# A nanobody meets an iron-sulfur cluster assembly protein

We start with a nanobody whose three binding loops, the CDRs, lie across the strands and neighboring loops of an iron-sulfur cluster assembly accessory protein from Clostridia. Every structure and effect we discuss comes from a computer prediction, with nothing measured.

Here is the target: MEFTFDEKAKNALNELIENSSEEYVRIKVFYGCGRPAYDLYPDFKSDEDEEVIISGIKFVVNKKDVRACNKLEIKYDKEVFNKGFYIRDLD

And here is the starting design: DVQLQESGGGSVQAGGSLTLSCTASGLTLFIYVMGWYRQAPGKERELIATITGVGYTYYKDSVQGRFIITRDNTGDNTKSTVTLQMNRLKPEDTAVYYCNTGDLRTQEQTWGQGTRVTVSS

This is the structural model for those sequences.
Amino acid sequence: MEFTFDEKAKNALNELIENSSEEYVRIKVFYGCGRPAYDLYPDFKSDEDEEVIISGIKFVVNKKDVRACNKLEIKYDKEVFNKGFYIRDLD
Amino acid sequence: DVQLQESGGGSVQAGGSLTLSCTASGLTLFIYVMGWYRQAPGKERELIATITGVGYTYYKDSVQGRFIITRDNTGDNTKSTVTLQMNRLKPEDTAVYYCNTGDLRTQEQTWGQGTRVTVSS
């Protein structure tokens, strides 16, 4: 799993975790027609998760979803509806 | 296409409470983030609260602990109602509040017409 993000997104991810009681950034995958949809939010790690650490940020993805999270770009703009984050599949 | 119906709002004195409601109808609503932006006179529109199809909530710091967003999905995920409970209202909460949906896959948004909220000192 390879996640890329610029300095704005990195700072926003650290702030998201700092303002939470959880220490992991969960990548949630939604399946349907076409490409998957992605969300992120603070969460716990469980035995059903795969962890990756990128630039000091701990990410968790359910093991069933690892293939859908091969190459993701995480972007941040404070005005974007999903708490400023959007995720693009690069694969 | 997503269709939105907004309700609620009005005028209250500082310290009071109001409830906003927004019903979205459309297909595959579980991938839509629903919530509110607000725009005060002379200011830019700002995101204040959202809730995802799985129930994750986000609040802007200025409303955290005072506003509560909830979401109820019905009709095989073809209809969702979100409710914003606004407590301990302050004059600085005076704004037009816009219901918004965002598609997590396409980033496309749908906007409500807006609901005026006025908080008197």
């Amino acid at each position: 799993m390879e996640f890329t993000f610029d300095e704005k997104a990195k700072n926003a991810l650290n702030e998201l975790i700092e303002n939470s009681s959880e220490e992991y950034v969960r990548i949630k995958v939604f399946y349907g027609c076409g490409r998957p949809a992605y969300d992120l939010y603070p969460d716990f790690k469980s035995d059903e998760d795969e962890e990756v650490i990128i630039s000091g940020i701990k990410f968790v993805v359910n093991k069933k979803d690892v293939r859908a999270c091969n190459k993701l770009e995480i972007k941040y703009d404070k005005e974007v509806f999903n708490k400023g984050f959007y995720i693009r599949d690069l694969d | 296409d997503v269709q939105l119906q907004e309700s609620g709002g009005g005028s209250v004195q500082a310290g009071g409470s109001l409830t906003l409601s927004c019903t979205a109808s459309g297909l595959t609503l579980f991938i839509y983030v629903m919530g509110w932006y607000r725009q005060a006179p002379g200011k830019e529109r700002e995101l204040i609260a959202t809730i995802t199809g799985v129930g994750y909530t986000y609040y802007k710091d200025s409303v955290q602990g005072r506003f509560i967003i909830t979401r109820d999905n019905t009709g095989d995920n073809t209809k969702s109602t979100v409710t914003l409970q606004m407590n301990r209202l302050k004059p600085e909460d005076t704004a037009v509040y816009y219901c918004n949906t965002g598609d997590l896959r396409t980033q496309e948004q749908t906007w409500g017409q807006g609901t005026r909220v006025t908080v008197s000192s």

Numbering runs sequentially along each chain, without an antibody scheme. In CDR1, binder F30 and I31 rest on the target's own F30, while binder V33 meets target F81 and N82. CDR2 covers target F30, Y41, P42 and K83. CDR3 stretches from target C33, past D39, to F81 and Y86. The framework joins in too: binder Y37 hydrogen-bonds to the backbone of target E79 and F81, and binder L47 leans on that same F81.

Each new design is made from the best design so far, and edits carry forward only when they improve on it.

## CDR2 and its neighbors

We begin with Y58->M, replacing a tyrosine that lies against target K83. The modeled complex suggests that this edit loosens binding relative to the starting design. Methionine still reaches K83, so the contacts offer no clear explanation, though a flat ring may support the lysine's long side chain better.

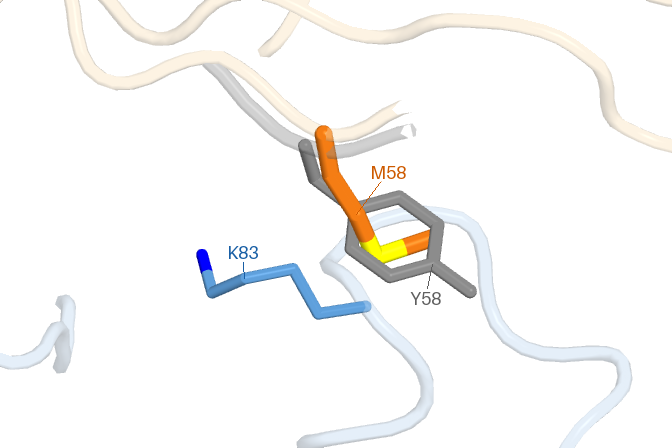
Y58->M beside target K83, with the old side chain in gray, the new one in orange and the target in blue. The close-ups each come from a single predicted structure, whose polar contacts are dashed; the description keeps to bonds found in a majority of the models.

Over in CDR1, I31->F replaces an isoleucine touching target F30 and A37. Following this edit, the nanobody is predicted to bind more weakly. The ring keeps both partners and adds target Y31 and G32, but binder Y37, L47 and Y56 each lose a contact. In this setting, fitting the ring may disturb the rest of the interface.

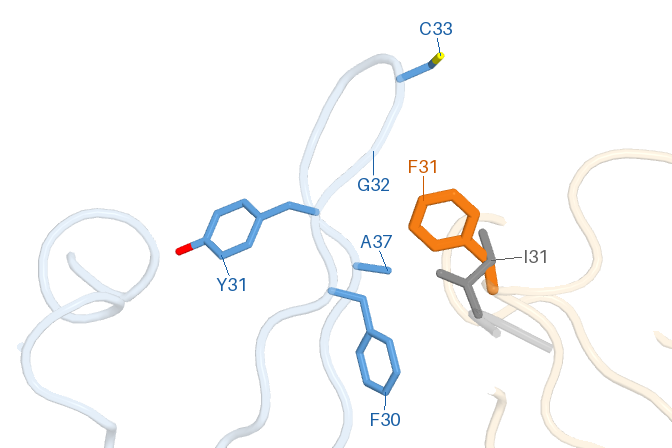
I31->F among target F30, Y31, G32, C33 and A37.

Y56->Q changes the CDR2 tyrosine that sits against target Y41, P42 and K83. What it does, basically, is reduce predicted binding. Glutamine holds on to Y41 alone, probably because a slim polar side chain covers this patch less well than a ring.

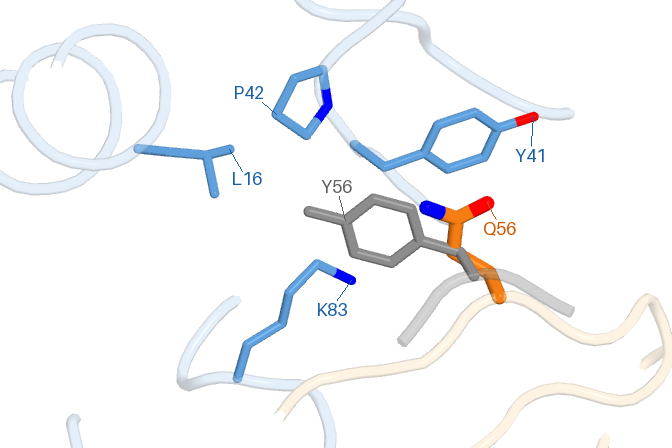
Y56->Q with target L16, Y41, P42 and K83.

Y58->M/N100->H pairs the edit beside target K83 with one at a CDR3 asparagine that grazes target F81. The model suggests looser binding than in the starting design. Histidine settles against F81, while binder Y37 and L47 lose their contacts. Whatever the histidine contributes, it appears insufficient to offset the methionine.

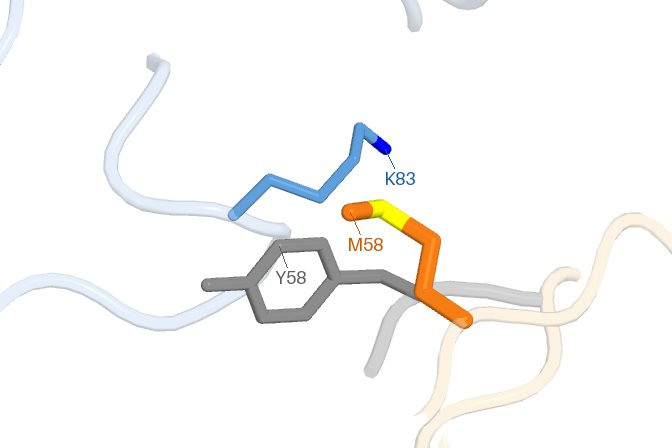
The Y58->M edit of this pair, beside target K83.

T52->N/Y58->M combines that methionine with an edit at a threonine just within reach of target D39 and N82. With these edits, the nanobody is expected to bind more strongly. Binder N52 hydrogen-bonds to target D39, and binder M58 stays on target K83. Since the methionine alone was unfavorable, the asparagine probably supplies the gain, its amide suiting the acidic side chain. The contacts of binder Y37 and L47 vanish here too, so they seem dispensable. We carry both edits forward.

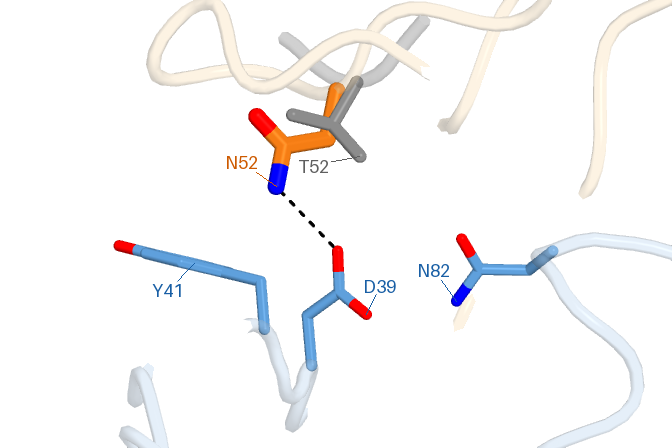
T52->N with target D39, Y41 and N82.

## CDR3 and the surface between target F30 and F81

Now take F30->Y/D103->E. Binder F30 at this point touches target F30 and Y31, while binder D103 only brushes target F81. The modeled complex suggests essentially unchanged binding against the best design so far. Tyrosine keeps both partners and hydrogen-bonds to the backbone of target Y31, and glutamate stays peripheral. The new bond may merely replace one to water.

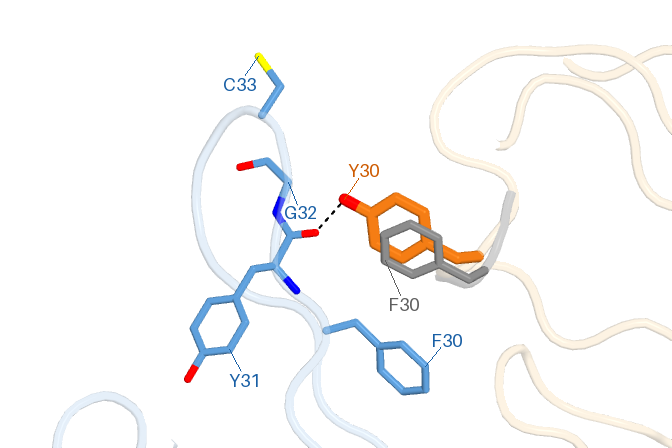
Binder F30->Y with target F30, Y31, G32 and C33.

D103->N removes the charge from that aspartate at the fringe of target F81. Following this edit, the nanobody is predicted to bind about as strongly as before. Asparagine hardly reaches the target either, which may be why it matters little here.

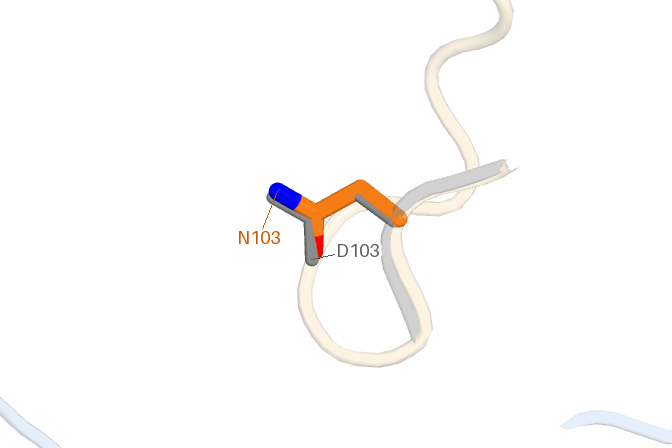
D103->N, with no target residue close enough to draw.

G102->P/Q107->G replaces a glycine that skims target F81 and a glutamine resting on target F81 and Y86. What this pair does is sharply reduce predicted binding. The model cannot place the nanobody reliably, so we have no new contacts to read. Proline restricts the backbone, while glycine loosens it and removes a side chain; either could upset CDR3.

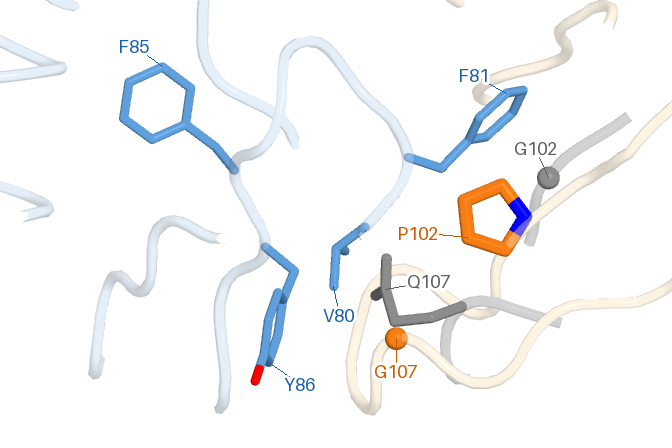
G102->P/Q107->G with target V80, F81, F85 and Y86.

Q109->Y changes another glutamine lying against target F81. The modeled complex points to much looser binding. Tyrosine touches both V80 and F81 on the target, but binder R105 loses its hydrogen bond to the backbone of target R35. Perhaps bulk at one end of CDR3 displaces another part of the loop.

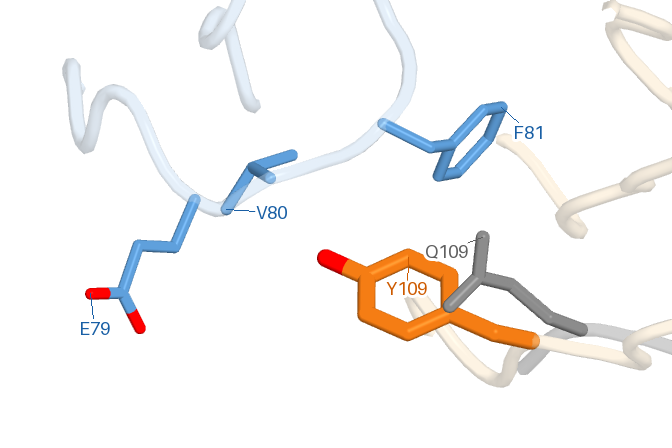
Q109->Y beside target E79, V80 and F81.

In F30->Y/L104->F, we revisit the ring on target F30 and Y31 and replace a leucine spanning target F30 and D39. After these edits, the nanobody is expected to bind far more weakly. No dependable arrangement of the complex emerges. Tyrosine at binder position 30 was tolerated earlier, so suspicion falls on the larger ring at 104.

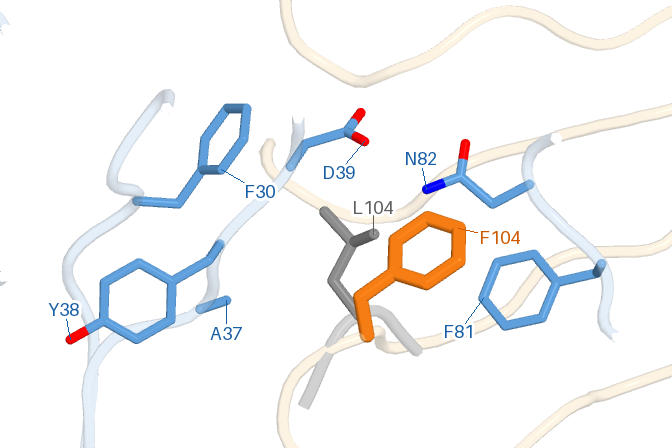
L104->F laid onto the earlier design's pose, with target F30, A37, Y38, D39, F81 and N82.

Next comes Y56->H/R105->I. The tyrosine covers target Y41 and P42; the arginine lies along target P36 and A37 and hydrogen-bonds to the backbone of target C33 and R35. The effect, basically, is to reduce predicted binding. Histidine keeps only Y41 and isoleucine only A37, although binder V54 gains target K28. The smaller ring and the missing hydrogen bonds are both plausible causes, and we cannot separate them.

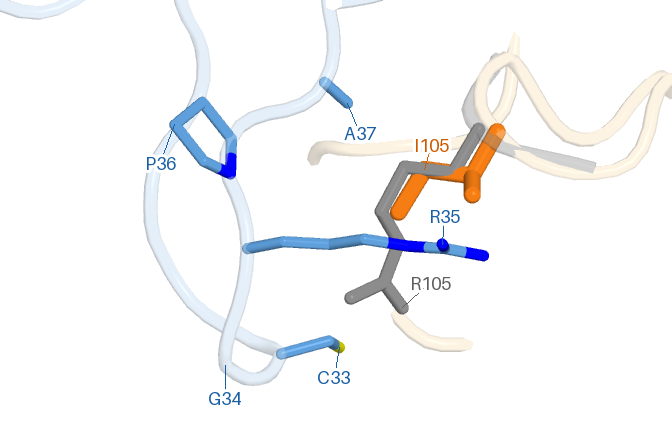
R105->I with target C33, G34, R35, P36 and A37.

What about binder F30->Y alone, at the ring touching target F30 and Y31? The model suggests that binding stays about the same. This time tyrosine contacts only target F30, without the hydrogen bond, so its hydroxyl seems to offer nothing dependable. This also strengthens the case against L104->F in the earlier pair.

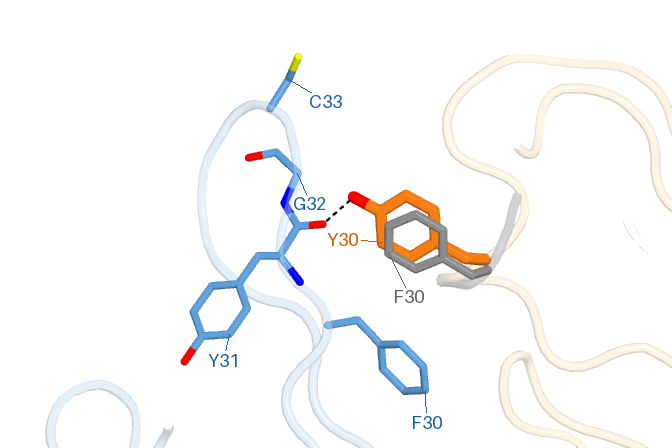
The single binder edit F30->Y with target F30, Y31, G32 and C33.

M58->L/L104->N replaces the methionine on target K83 and the leucine on target F30 and D39. Following these edits, predicted binding is far weaker. The nanobody shifts: its L58 finds no stable partner, its N104 only grazes target Y38, F85 and Y86, and its V33 and Q109 leave target F81. New contacts to target N82 and D39 do not compensate. Losing a hydrophobic anchor at 104 could explain this, though the other edit may contribute.

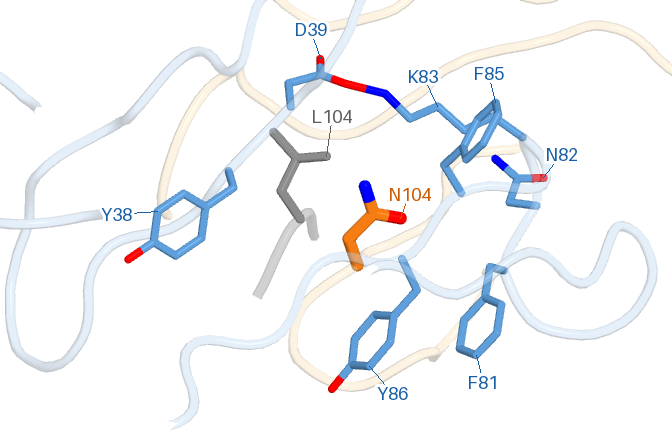
L104->N with target Y38, D39, F81, N82, K83, F85 and Y86.

Y56->F/D103->Y takes the hydroxyl off the ring on target Y41 and P42, and enlarges the residue that brushes target F81. What this does is cut predicted binding severely. The nanobody's placement becomes uncertain, so contacts cannot tell us whether the lost hydroxyl, the added bulk or both are responsible.

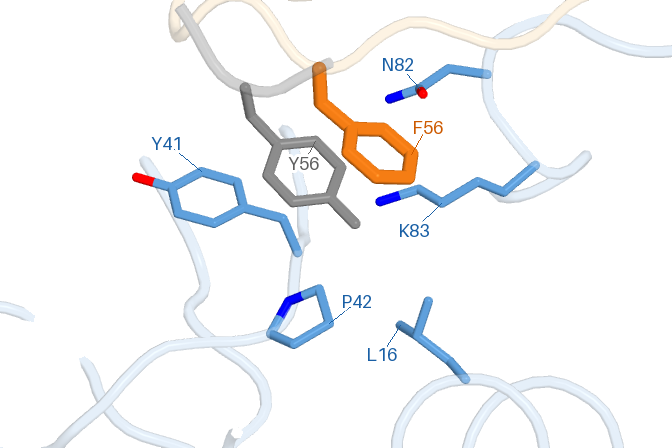
Y56->F with target L16, Y41, P42, N82 and K83.

D103->I/Q109->M puts hydrophobic side chains in place of the aspartate near target F81 and the glutamine against it. The model suggests much looser binding, again without a trustworthy placement. This part of CDR3 may need polar residues despite its aromatic neighbor, but neither edit is tested alone.

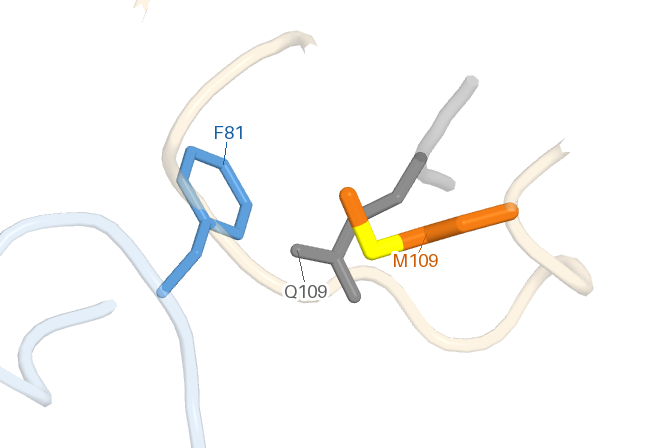
Q109->M laid onto the earlier design's pose, beside target F81.

## The loops around target F30 to A37

T28->I/F30->L changes a CDR1 threonine that scarcely reaches target G32, along with the ring on target F30 and Y31. Following these edits, the nanobody is predicted to bind more strongly. Isoleucine nestles against target G32 and C33, leucine only skims target F30, and binder V54 picks up target K28. CDR1 may gain from moving its hydrophobic contact toward the target loop, though the credit belongs to the pair. Both edits join the best design so far.

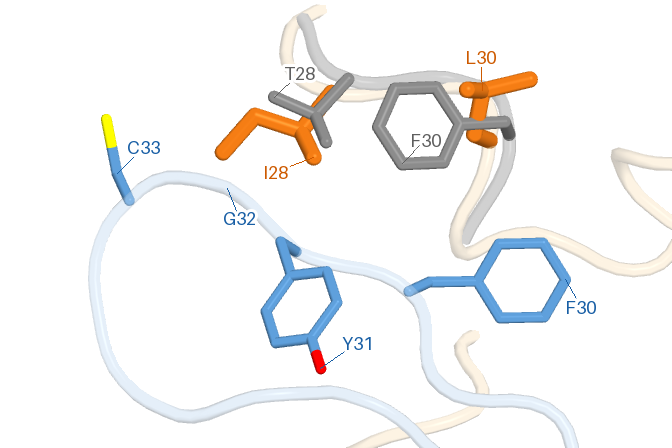
Binder T28->I/F30->L with target F30, Y31, G32 and C33.

On this background we repeat D103->N, at an aspartate still only brushing target F81. What it does now is reduce predicted binding. Asparagine remains marginal, but binder R105 loses contact with target A37. Since the same edit was neutral before, any role for the aspartate is probably indirect and dependent on its surroundings.

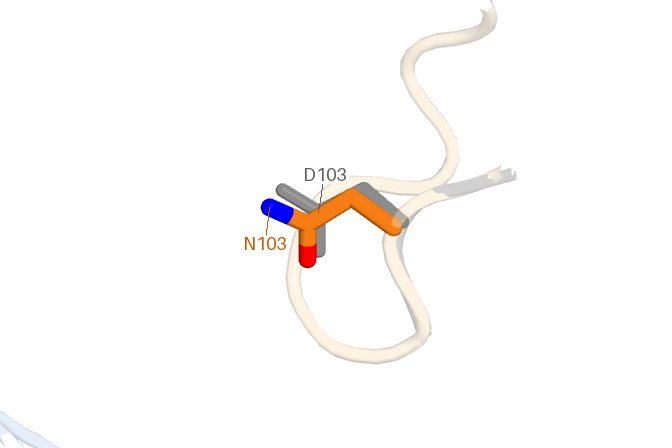
D103->N on the new background, with no target residue near enough to show.

We also repeat I31->F, where the isoleucine now touches only target A37. The modeled complex suggests that this edit tightens binding over the best design so far. The ring spreads across target F30, Y31, G32 and A37, and binder L104 gains A37 as well. The ring had these same partners when it was unfavorable, so context seems decisive. The smaller leucine next door may make room, although other positions have changed too. We keep this edit.

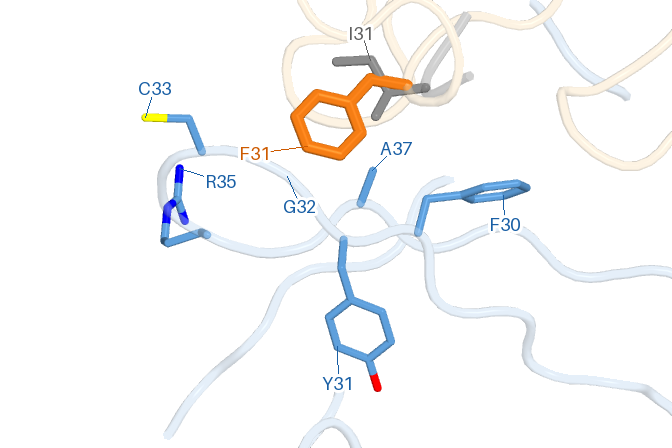
I31->F with target F30, Y31, G32, C33, R35 and A37.

V54->W enlarges a CDR2 valine sitting against target K28 and F30. With this edit, the nanobody is expected to bind far more weakly. Tryptophan keeps both partners, and contacts appear elsewhere at target F81 and N82. However, binder I28 leaves target G32, binder L104 leaves target A37, and binder R105 loses its hydrogen bond to target C33. The bulky ring plausibly levers the nanobody away from that loop.

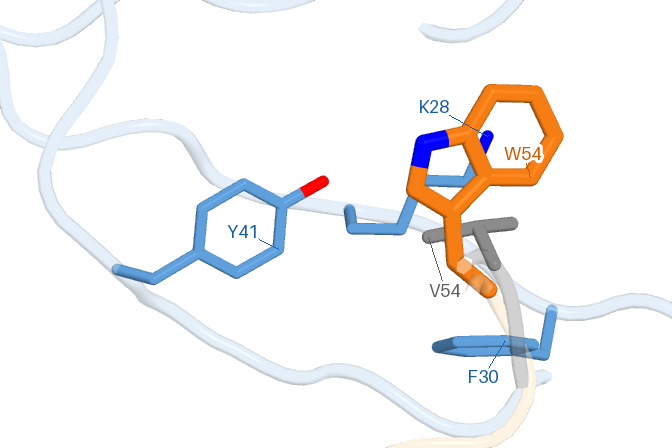
V54->W beside target K28, F30 and Y41.

## The whole interface

The best design overall carries T28->I/F30->L/I31->F/T52->N/Y58->M. It is predicted to bind far more strongly than the starting design, and its interface is modeled with confidence.

Here is its sequence: DVQLQESGGGSVQAGGSLTLSCTASGLILLFYVMGWYRQAPGKERELIATINGVGYTMYKDSVQGRFIITRDNTGDNTKSTVTLQMNRLKPEDTAVYYCNTGDLRTQEQTWGQGTRVTVSS

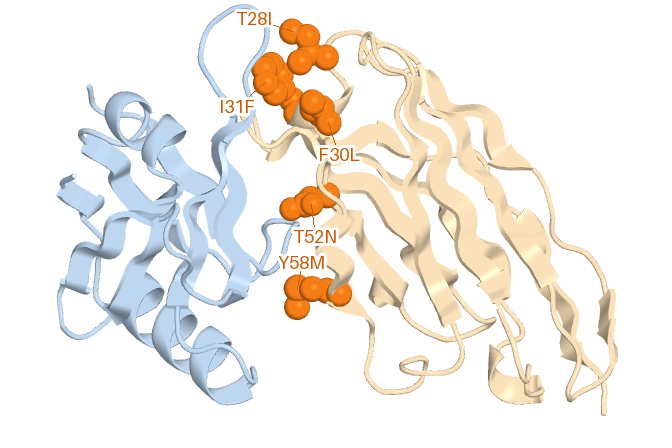
The final complex, with the target in pale blue, the binder in pale orange and the side chains that differ from the start as orange spheres.

So what does this target want? Around target F30 to A37, the predictions favor hydrophobic cover from binder I28 and F31, with the ring helping in the design that has the smaller L30 beside it. In CDR2, they favor a hydrogen-bonding asparagine at 52 facing target D39, a compact valine at 54, and tyrosine at 56 over target Y41 and P42. Binder M58 comes along without evidence of a benefit of its own.

In CDR3, the predictions favor keeping what is there: leucine at 104 against target F30, A37 and D39, arginine at 105 reaching the backbone of target C33, and glutamines at 107 and 109 against target F81. Much of that evidence comes from paired edits, so it is less certain for any one position.

They disfavor large rings at binder positions 54, 109 and probably 104, smaller polar residues at 56, and combinations that alter CDR3's backbone or replace its polar residues with hydrophobic ones. Above all, they favor side chains that fit together, since an added contact at one position can cost the nanobody its fit elsewhere.